Biochemist: The target is YhdJ, a putative N-acetyltransferase, with this sequence: MSEISVIELTEADEFRAAFPVMRQLRTHLDEGTYLELVNEAIEVNGYRMFGLIVDDYLLAVTGFIPMTNLYDGRSIWICDLVTDQQERSKGYGEILLQFVQEWASDNGYEKIALSSGLQRTQSHRFYVEHMDYERASFVFKKDL

The starting design is a 63-residue minibinder: RVTFTMDEFRELFAAFREARRRKGGKKPTLAERLRALAEANPGDSVEALQALLDRWELFKQNR

This is the structural model for those sequences.
């Protein structure tokens, strides 16, 4: 059967290889801006990117940051979680999210959180019904 | 590089979820995970299930 692994992506060529999958969620980014933001997020926020490999193909990617705040304490925020559009509904997103949850627990984080756009109803069902997440709060944004 | 099949991941994660549920949501020990895995797979040897769990531990430590 297919062999599945998860790897951390740490090099520029790996971030570049992840862009075709990442852009499916972050459709507004060109590659140059994507690479600049990834490098800044790593340096400034401690962003870490992981990819799911199925038979040598990178089919899903995630990126997360540590987030210490006064009401959640030491937590991990999932910034990005994307499965290739032709490979969805195969459990790949679940594998990556479970991996990050195990990583976070092993590294002393007690909570994991994310936000999902209001229109992304299938993603909401995935997090709530399959992954046991709770709807916690609204995210409010303002352009400056 | 350590790899898994989809069925192996599903088996592991079901056991991890069950062990956590038994512990009231707290992180289970490796022994508690093995017990849940063995109870879900009565036809497999404990040695084979321990080997599967050992591969998982190597998998996540190589990050």
């Amino acid at each position: 059967m297919s062999e599945i692994s998860v790897i951390e992506l740490t090099e520029a060529d790996e971030f570049r290889a992840a862009f075709p999958v990442m852009r499916q969620l972050r459709t507004h980014l060109d590659e140059g801006t994507y690479l600049e933001l990834v490098n800044e997020a790593i340096e400034v926020n401690g962003y870490r990117m992981f990819g799911l490999i199925v038979d040598d193909y990178l089919l899903a990617v995630t990126g997360f940051i540590p987030m210490t705040n006064l009401y959640d304490g030491r937590s991990i925020w999932i910034c990005d979680l994307v499965t290739d559009q032709q490979e969805r509904s195969k459990g790949y997103g679940e594998i990556l999210l479970q991996f990050v949850q195990e990583w976070a627990s092993d590294n002393g984080y007690e909570k994991i959180a994310l936000s999902s756009g209001l229109q992304r109803t299938q993603s909401h069902r995935f997090y709530v019904e399959h992954m046991d997440y709770e709807r916690a709060s609204f995210v409010f944004k303002k352009d400056l | 590089r350590v790899t898994f099949t989809m069925d192996e991941f599903r088996e592991l994660f079901a056991a991890f979820r069950e062990a956590r549920r038994r512990k009231g949501g707290k992180k289970p020990t490796l022994a508690e995970r093995l017990r849940a895995l063995a109870e879900a797979n009565p036809g497999d040897s404990v040695e084979a299930l321990q080997a599967l769990l050992d591969r998982w531990e190597l998998f996540k430590q190589n990050r």

Where does it sit?

Structural biologist: Against the target's N-terminal strand, around I4, and a helix carrying hydrophobic I95 and F99 and acidic E102 and D106. These structures and all effects on binding come from computation, with nothing measured.

Biochemist: The first step is F59A, in the binder's third helix. What happens?

Structural biologist: It is favored by the calculation and becomes the current lead. F59 lies against target S5, V6 and F99, while alanine keeps only F99. Binder F9 and F13 now reach F99 too, and binder R20 forms a salt bridge with target E102. Removing bulk may let the first helix settle closer.

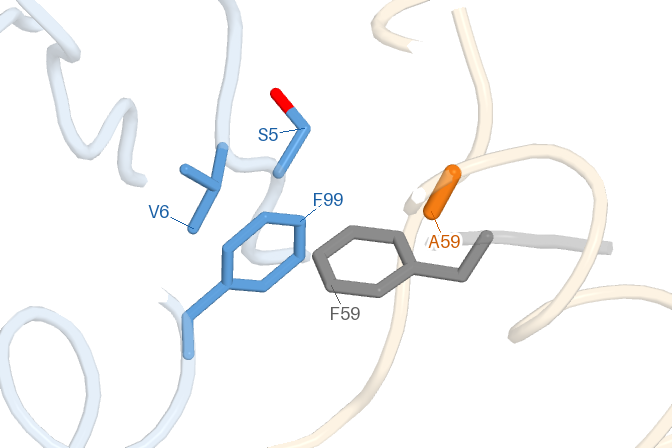
F59A beside target S5, V6 and F99, with the old side chain gray, the new one orange and target residues blue. Only one of the repeated predictions is pictured each time, with dashes for its possible hydrogen bonds; the description keeps to bonds found in a majority of the models.

Biochemist: What about R17K, in the first helix?

Structural biologist: The prediction is essentially unchanged, so arginine stays. It only grazes target Q98, whereas lysine pairs with target D132. A new salt bridge need not bring a net benefit.

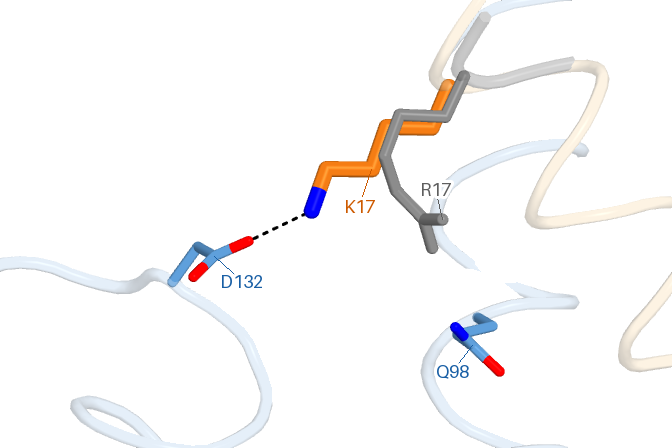
R17K with target Q98 and D132.

Biochemist: And W56N, in the third helix?

Structural biologist: A large predicted loss. Tryptophan rests on target F99 and E102, and with asparagine the binder cannot be placed reliably. A small polar amide probably cannot cover the same surface.

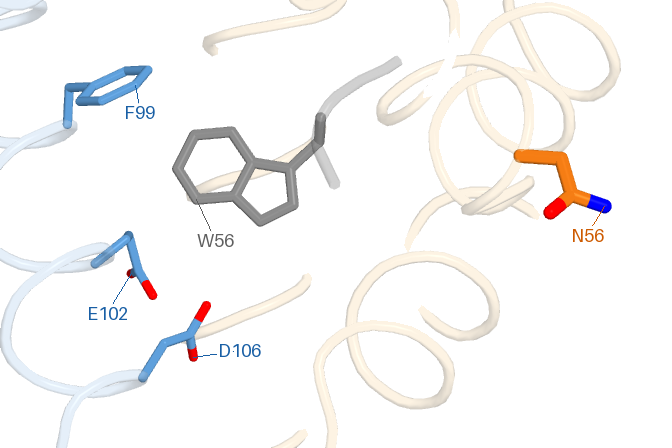
W56N laid onto the earlier design's pose, near target F99, E102 and D106.

Biochemist: How does W56F compare?

Structural biologist: It gives a predicted gain and is carried forward. Phenylalanine keeps both of tryptophan's contacts, and binder K60 now also meets target F99 and E102, although binder F9 leaves F99. The smaller ring may preserve the hydrophobic cover while making room for the lysine.

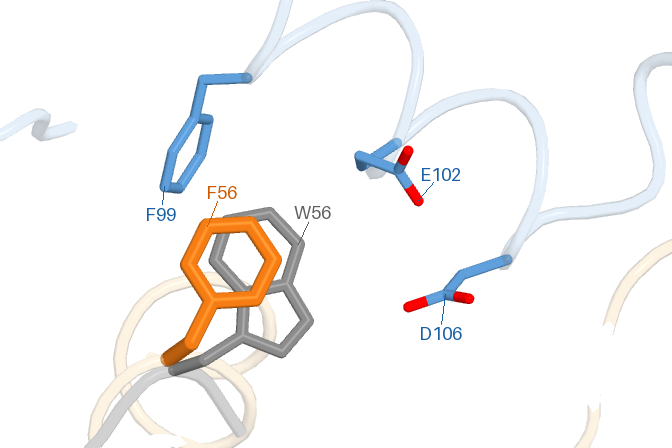
W56F with target F99, E102 and D106.

Biochemist: What does F13L do in the first helix?

Structural biologist: The calculation strongly disfavors it. The ring spans target I95, Q98, F99 and E102, and the leucine variant has no dependable placement. Leucine is also hydrophobic, so the ring's reach and flat shape seem to matter.

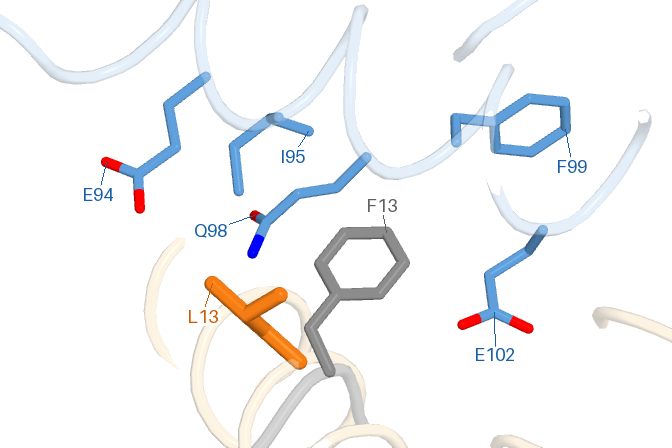
F13L overlaid on the earlier pose, with target E94, I95, Q98, F99 and E102.

Biochemist: And R17K again, now alongside F56?

Structural biologist: This time it is a large predicted loss. Arginine still only brushes target Q98, yet with lysine no convincing complex emerges. The contacts do not explain the difference from the earlier step.

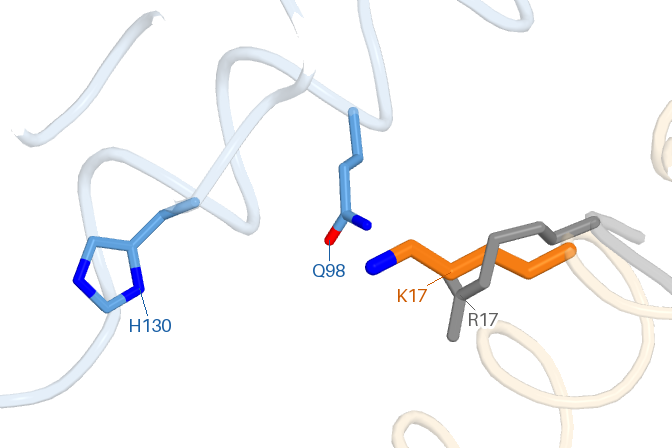
R17K overlaid on the earlier pose, with target Q98 and H130.

Biochemist: Further along that helix, what of R20Y?

Structural biologist: It comes out about level and is not kept. Tyrosine retains arginine's hydrogen bond to target S105 but gives up the salt bridge to E102. Binder R1 gains contacts with target I53 and D56, which may compensate.

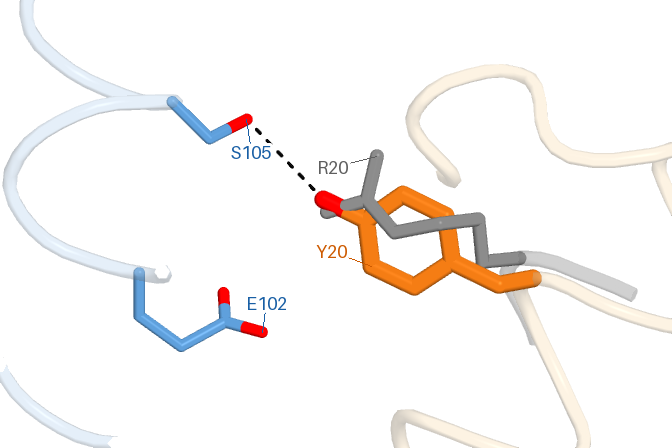
R20Y with target E102 and S105.

Biochemist: How does D7E fare, near that helix's start?

Structural biologist: No real change is predicted, and the current lead stands. Aspartate skims target M1 and glutamate finds no lasting partner, so neither appears to contribute much.

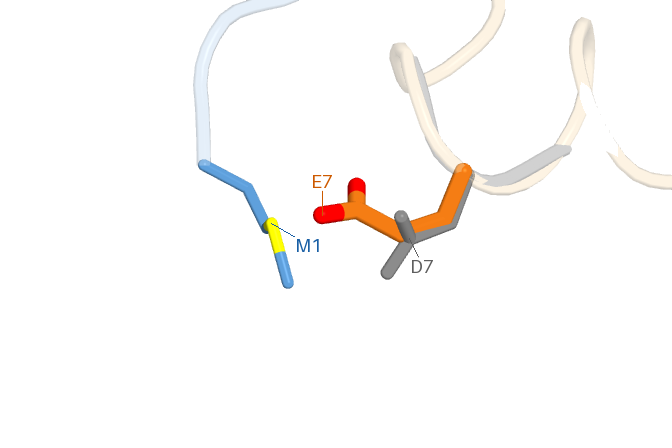
D7E near target M1.

Biochemist: What about K27F, in the loop after the first helix?

Structural biologist: It is heavily disfavored by the calculation. Lysine lies against target D106 and forms a salt bridge with it, while phenylalanine leaves the binder's position uncertain. This acidic spot probably needs a positive partner.

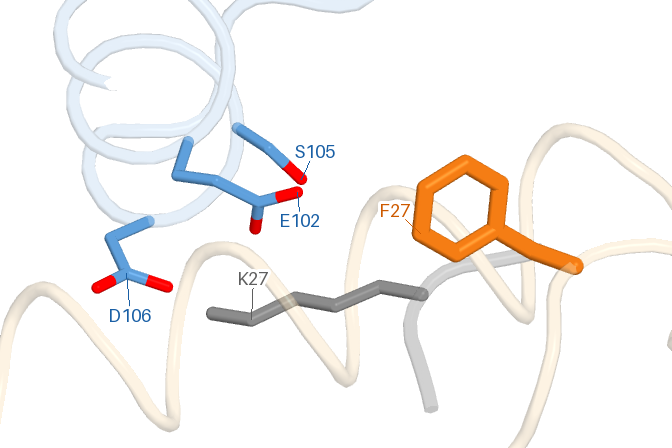
K27F overlaid on the earlier pose, with target E102, S105 and D106.

Biochemist: And F4L, in the binder's N-terminal loop?

Structural biologist: That replacement brings a large predicted loss. F4 makes a backbone hydrogen bond to target I4, and the leucine variant cannot be positioned with confidence. Leucine has the same backbone atoms, so that contact alone does not account for the result.

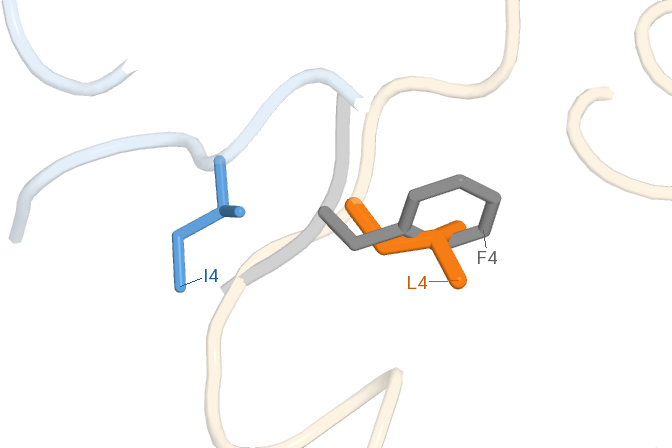
F4L beside target I4.

Biochemist: What happens with M6E, in the first helix?

Structural biologist: The calculation finds it roughly neutral, so methionine remains. M6 nestles against target I4, Y92 and I95, whereas glutamate only grazes S2, I4, K90 and I95. Why the lost packing costs so little is unclear.

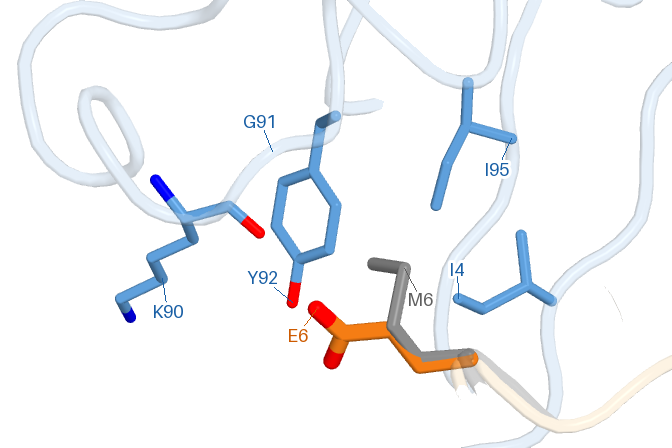
M6E with target I4, K90, G91, Y92 and I95.

Biochemist: And T3S, in the N-terminal loop?

Structural biologist: It is a predicted tie and is set aside. Threonine leans on target E3, while serine lightly touches E3, I4 and S5. Binder R1 pairs with target D56 and the backbone of binder V2 bonds to target S5, but binder K27 loses its packing against target D106. These shifts may cancel.

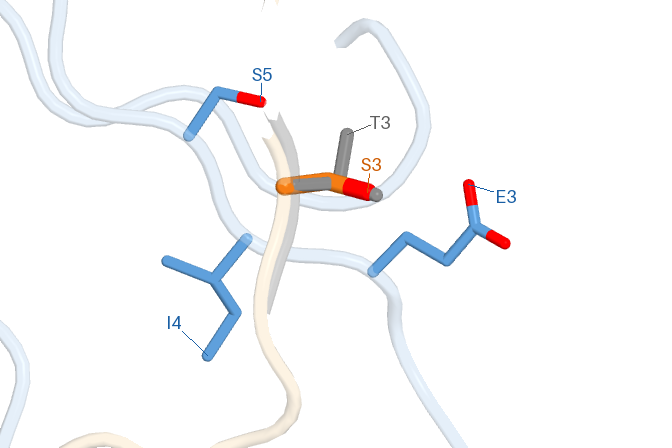
T3S with target E3, I4 and S5.

Biochemist: Next door, what does F4A do?

Structural biologist: It is strongly disfavored by the calculation. The backbone bond to target I4 survives, and binder V2 and T3 even add hydrogen bonds to target V6 and S5. Since leucine also fares badly, the ring may support the binder's own structure, though that is an inference.

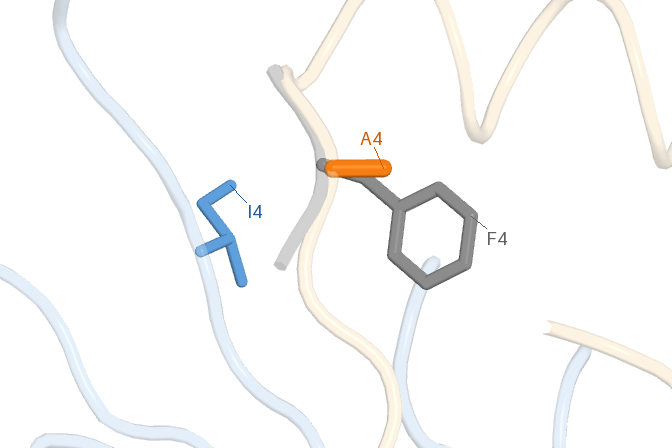
F4A beside target I4.

Biochemist: Back in the third helix, how about F56Y?

Structural biologist: The predicted loss is large. Tyrosine still sits on target F99 and E102. Binder K60 loses packing against target D106, and binder R1 trades target I7 for D56. The hydroxyl may be awkward to accommodate, but the contacts offer no clear cause.

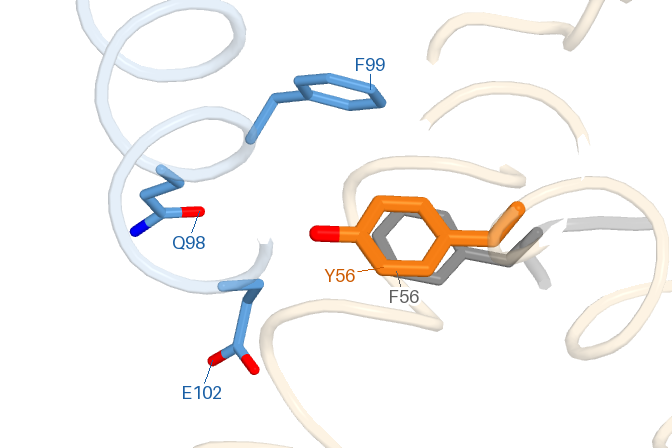
F56Y with target Q98, F99 and E102.

Biochemist: What about E11A, in the first helix?

Structural biologist: The calculation favors it, and it joins the current lead. Neither residue keeps in touch with the target, so contacts give no explanation. Alanine may stabilize the helix, or shedding a negative charge may help near an acidic target.

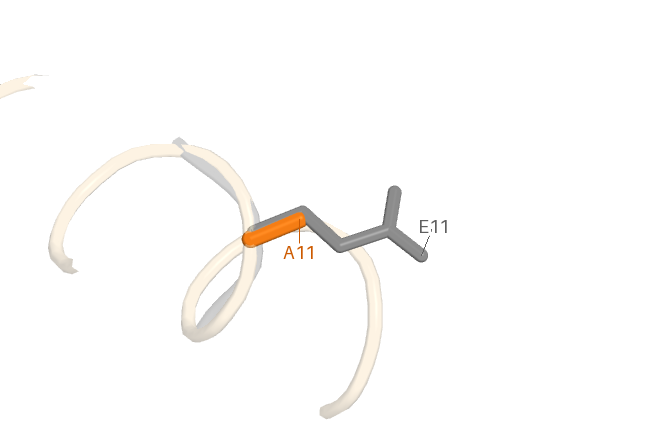
E11A, with no target residue close enough to be drawn.

Biochemist: And A59I, in the third helix?

Structural biologist: A predicted loss, so alanine stays. Both residues touch target F99, and isoleucine's extra bulk adds no partner. With phenylalanine also ranking below alanine, space here looks limited.

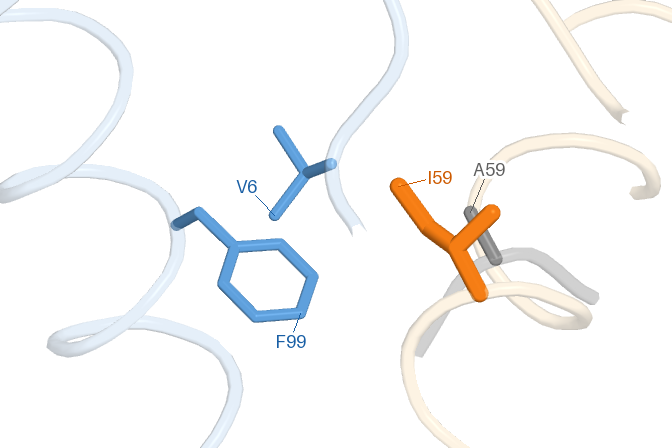
A59I with target V6 and F99.

Biochemist: How does R33V fare, in the second helix?

Structural biologist: It yields a predicted gain and is kept. By now arginine only brushes target E102 and D106, and valine has no steady partner. Binder R1 gains target I53, while binder K27 loses packing against D106 but keeps its salt bridge. The arginine seems dispensable, though the source of the gain is unclear.

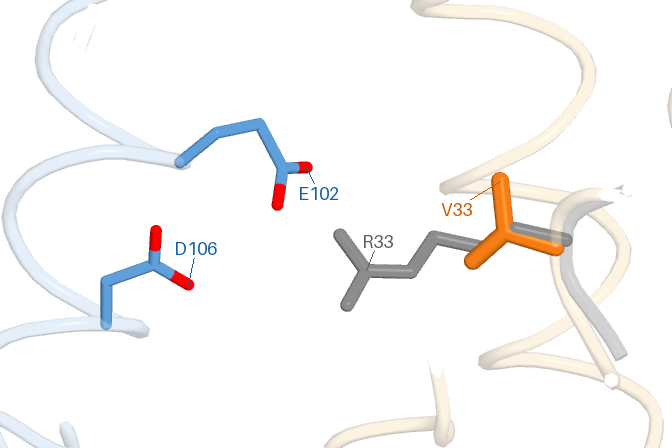
R33V with target E102 and D106.

Biochemist: Which design is best overall?

Structural biologist: The one combining F59A, W56F, E11A and R33V, a large predicted gain over the start with a confidently modelled interface. Its sequence is: RVTFTMDEFRALFAAFREARRRKGGKKPTLAEVLRALAEANPGDSVEALQALLDRFELAKQNR

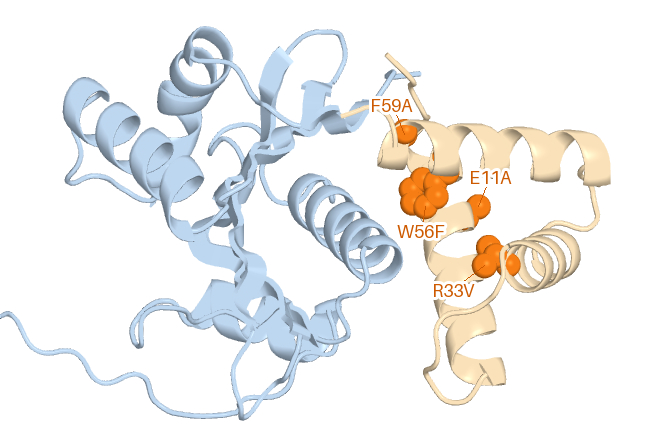
The whole final complex, with the target pale blue, the binder pale orange and the side chains that differ from the start as orange spheres.

Biochemist: So what does this target want from a binder?

Structural biologist: The predictions favor phenylalanines at binder positions 13 and 56, covering the target helix around F99 and E102, with a small alanine at 59. They also favor phenylalanine at binder position 4, where the backbone pairs with target I4. Binder M6 and F9 cover target I4 and I95, although position 6 tolerates glutamate.

At the acidic edge, binder K27 and K60 pair with target D106, and binder R20 with target E102, though tyrosine serves about as well at 20. Away from the main contacts, alanine at binder position 11 and valine at 33 are preferred to the original charged residues.

In the binder, the predictions argue against removing the rings at 4, 13 or 56, adding a hydroxyl at 56, enlarging 59, or exchanging K27 for phenylalanine. With F56 present, they also favor leaving arginine at 17.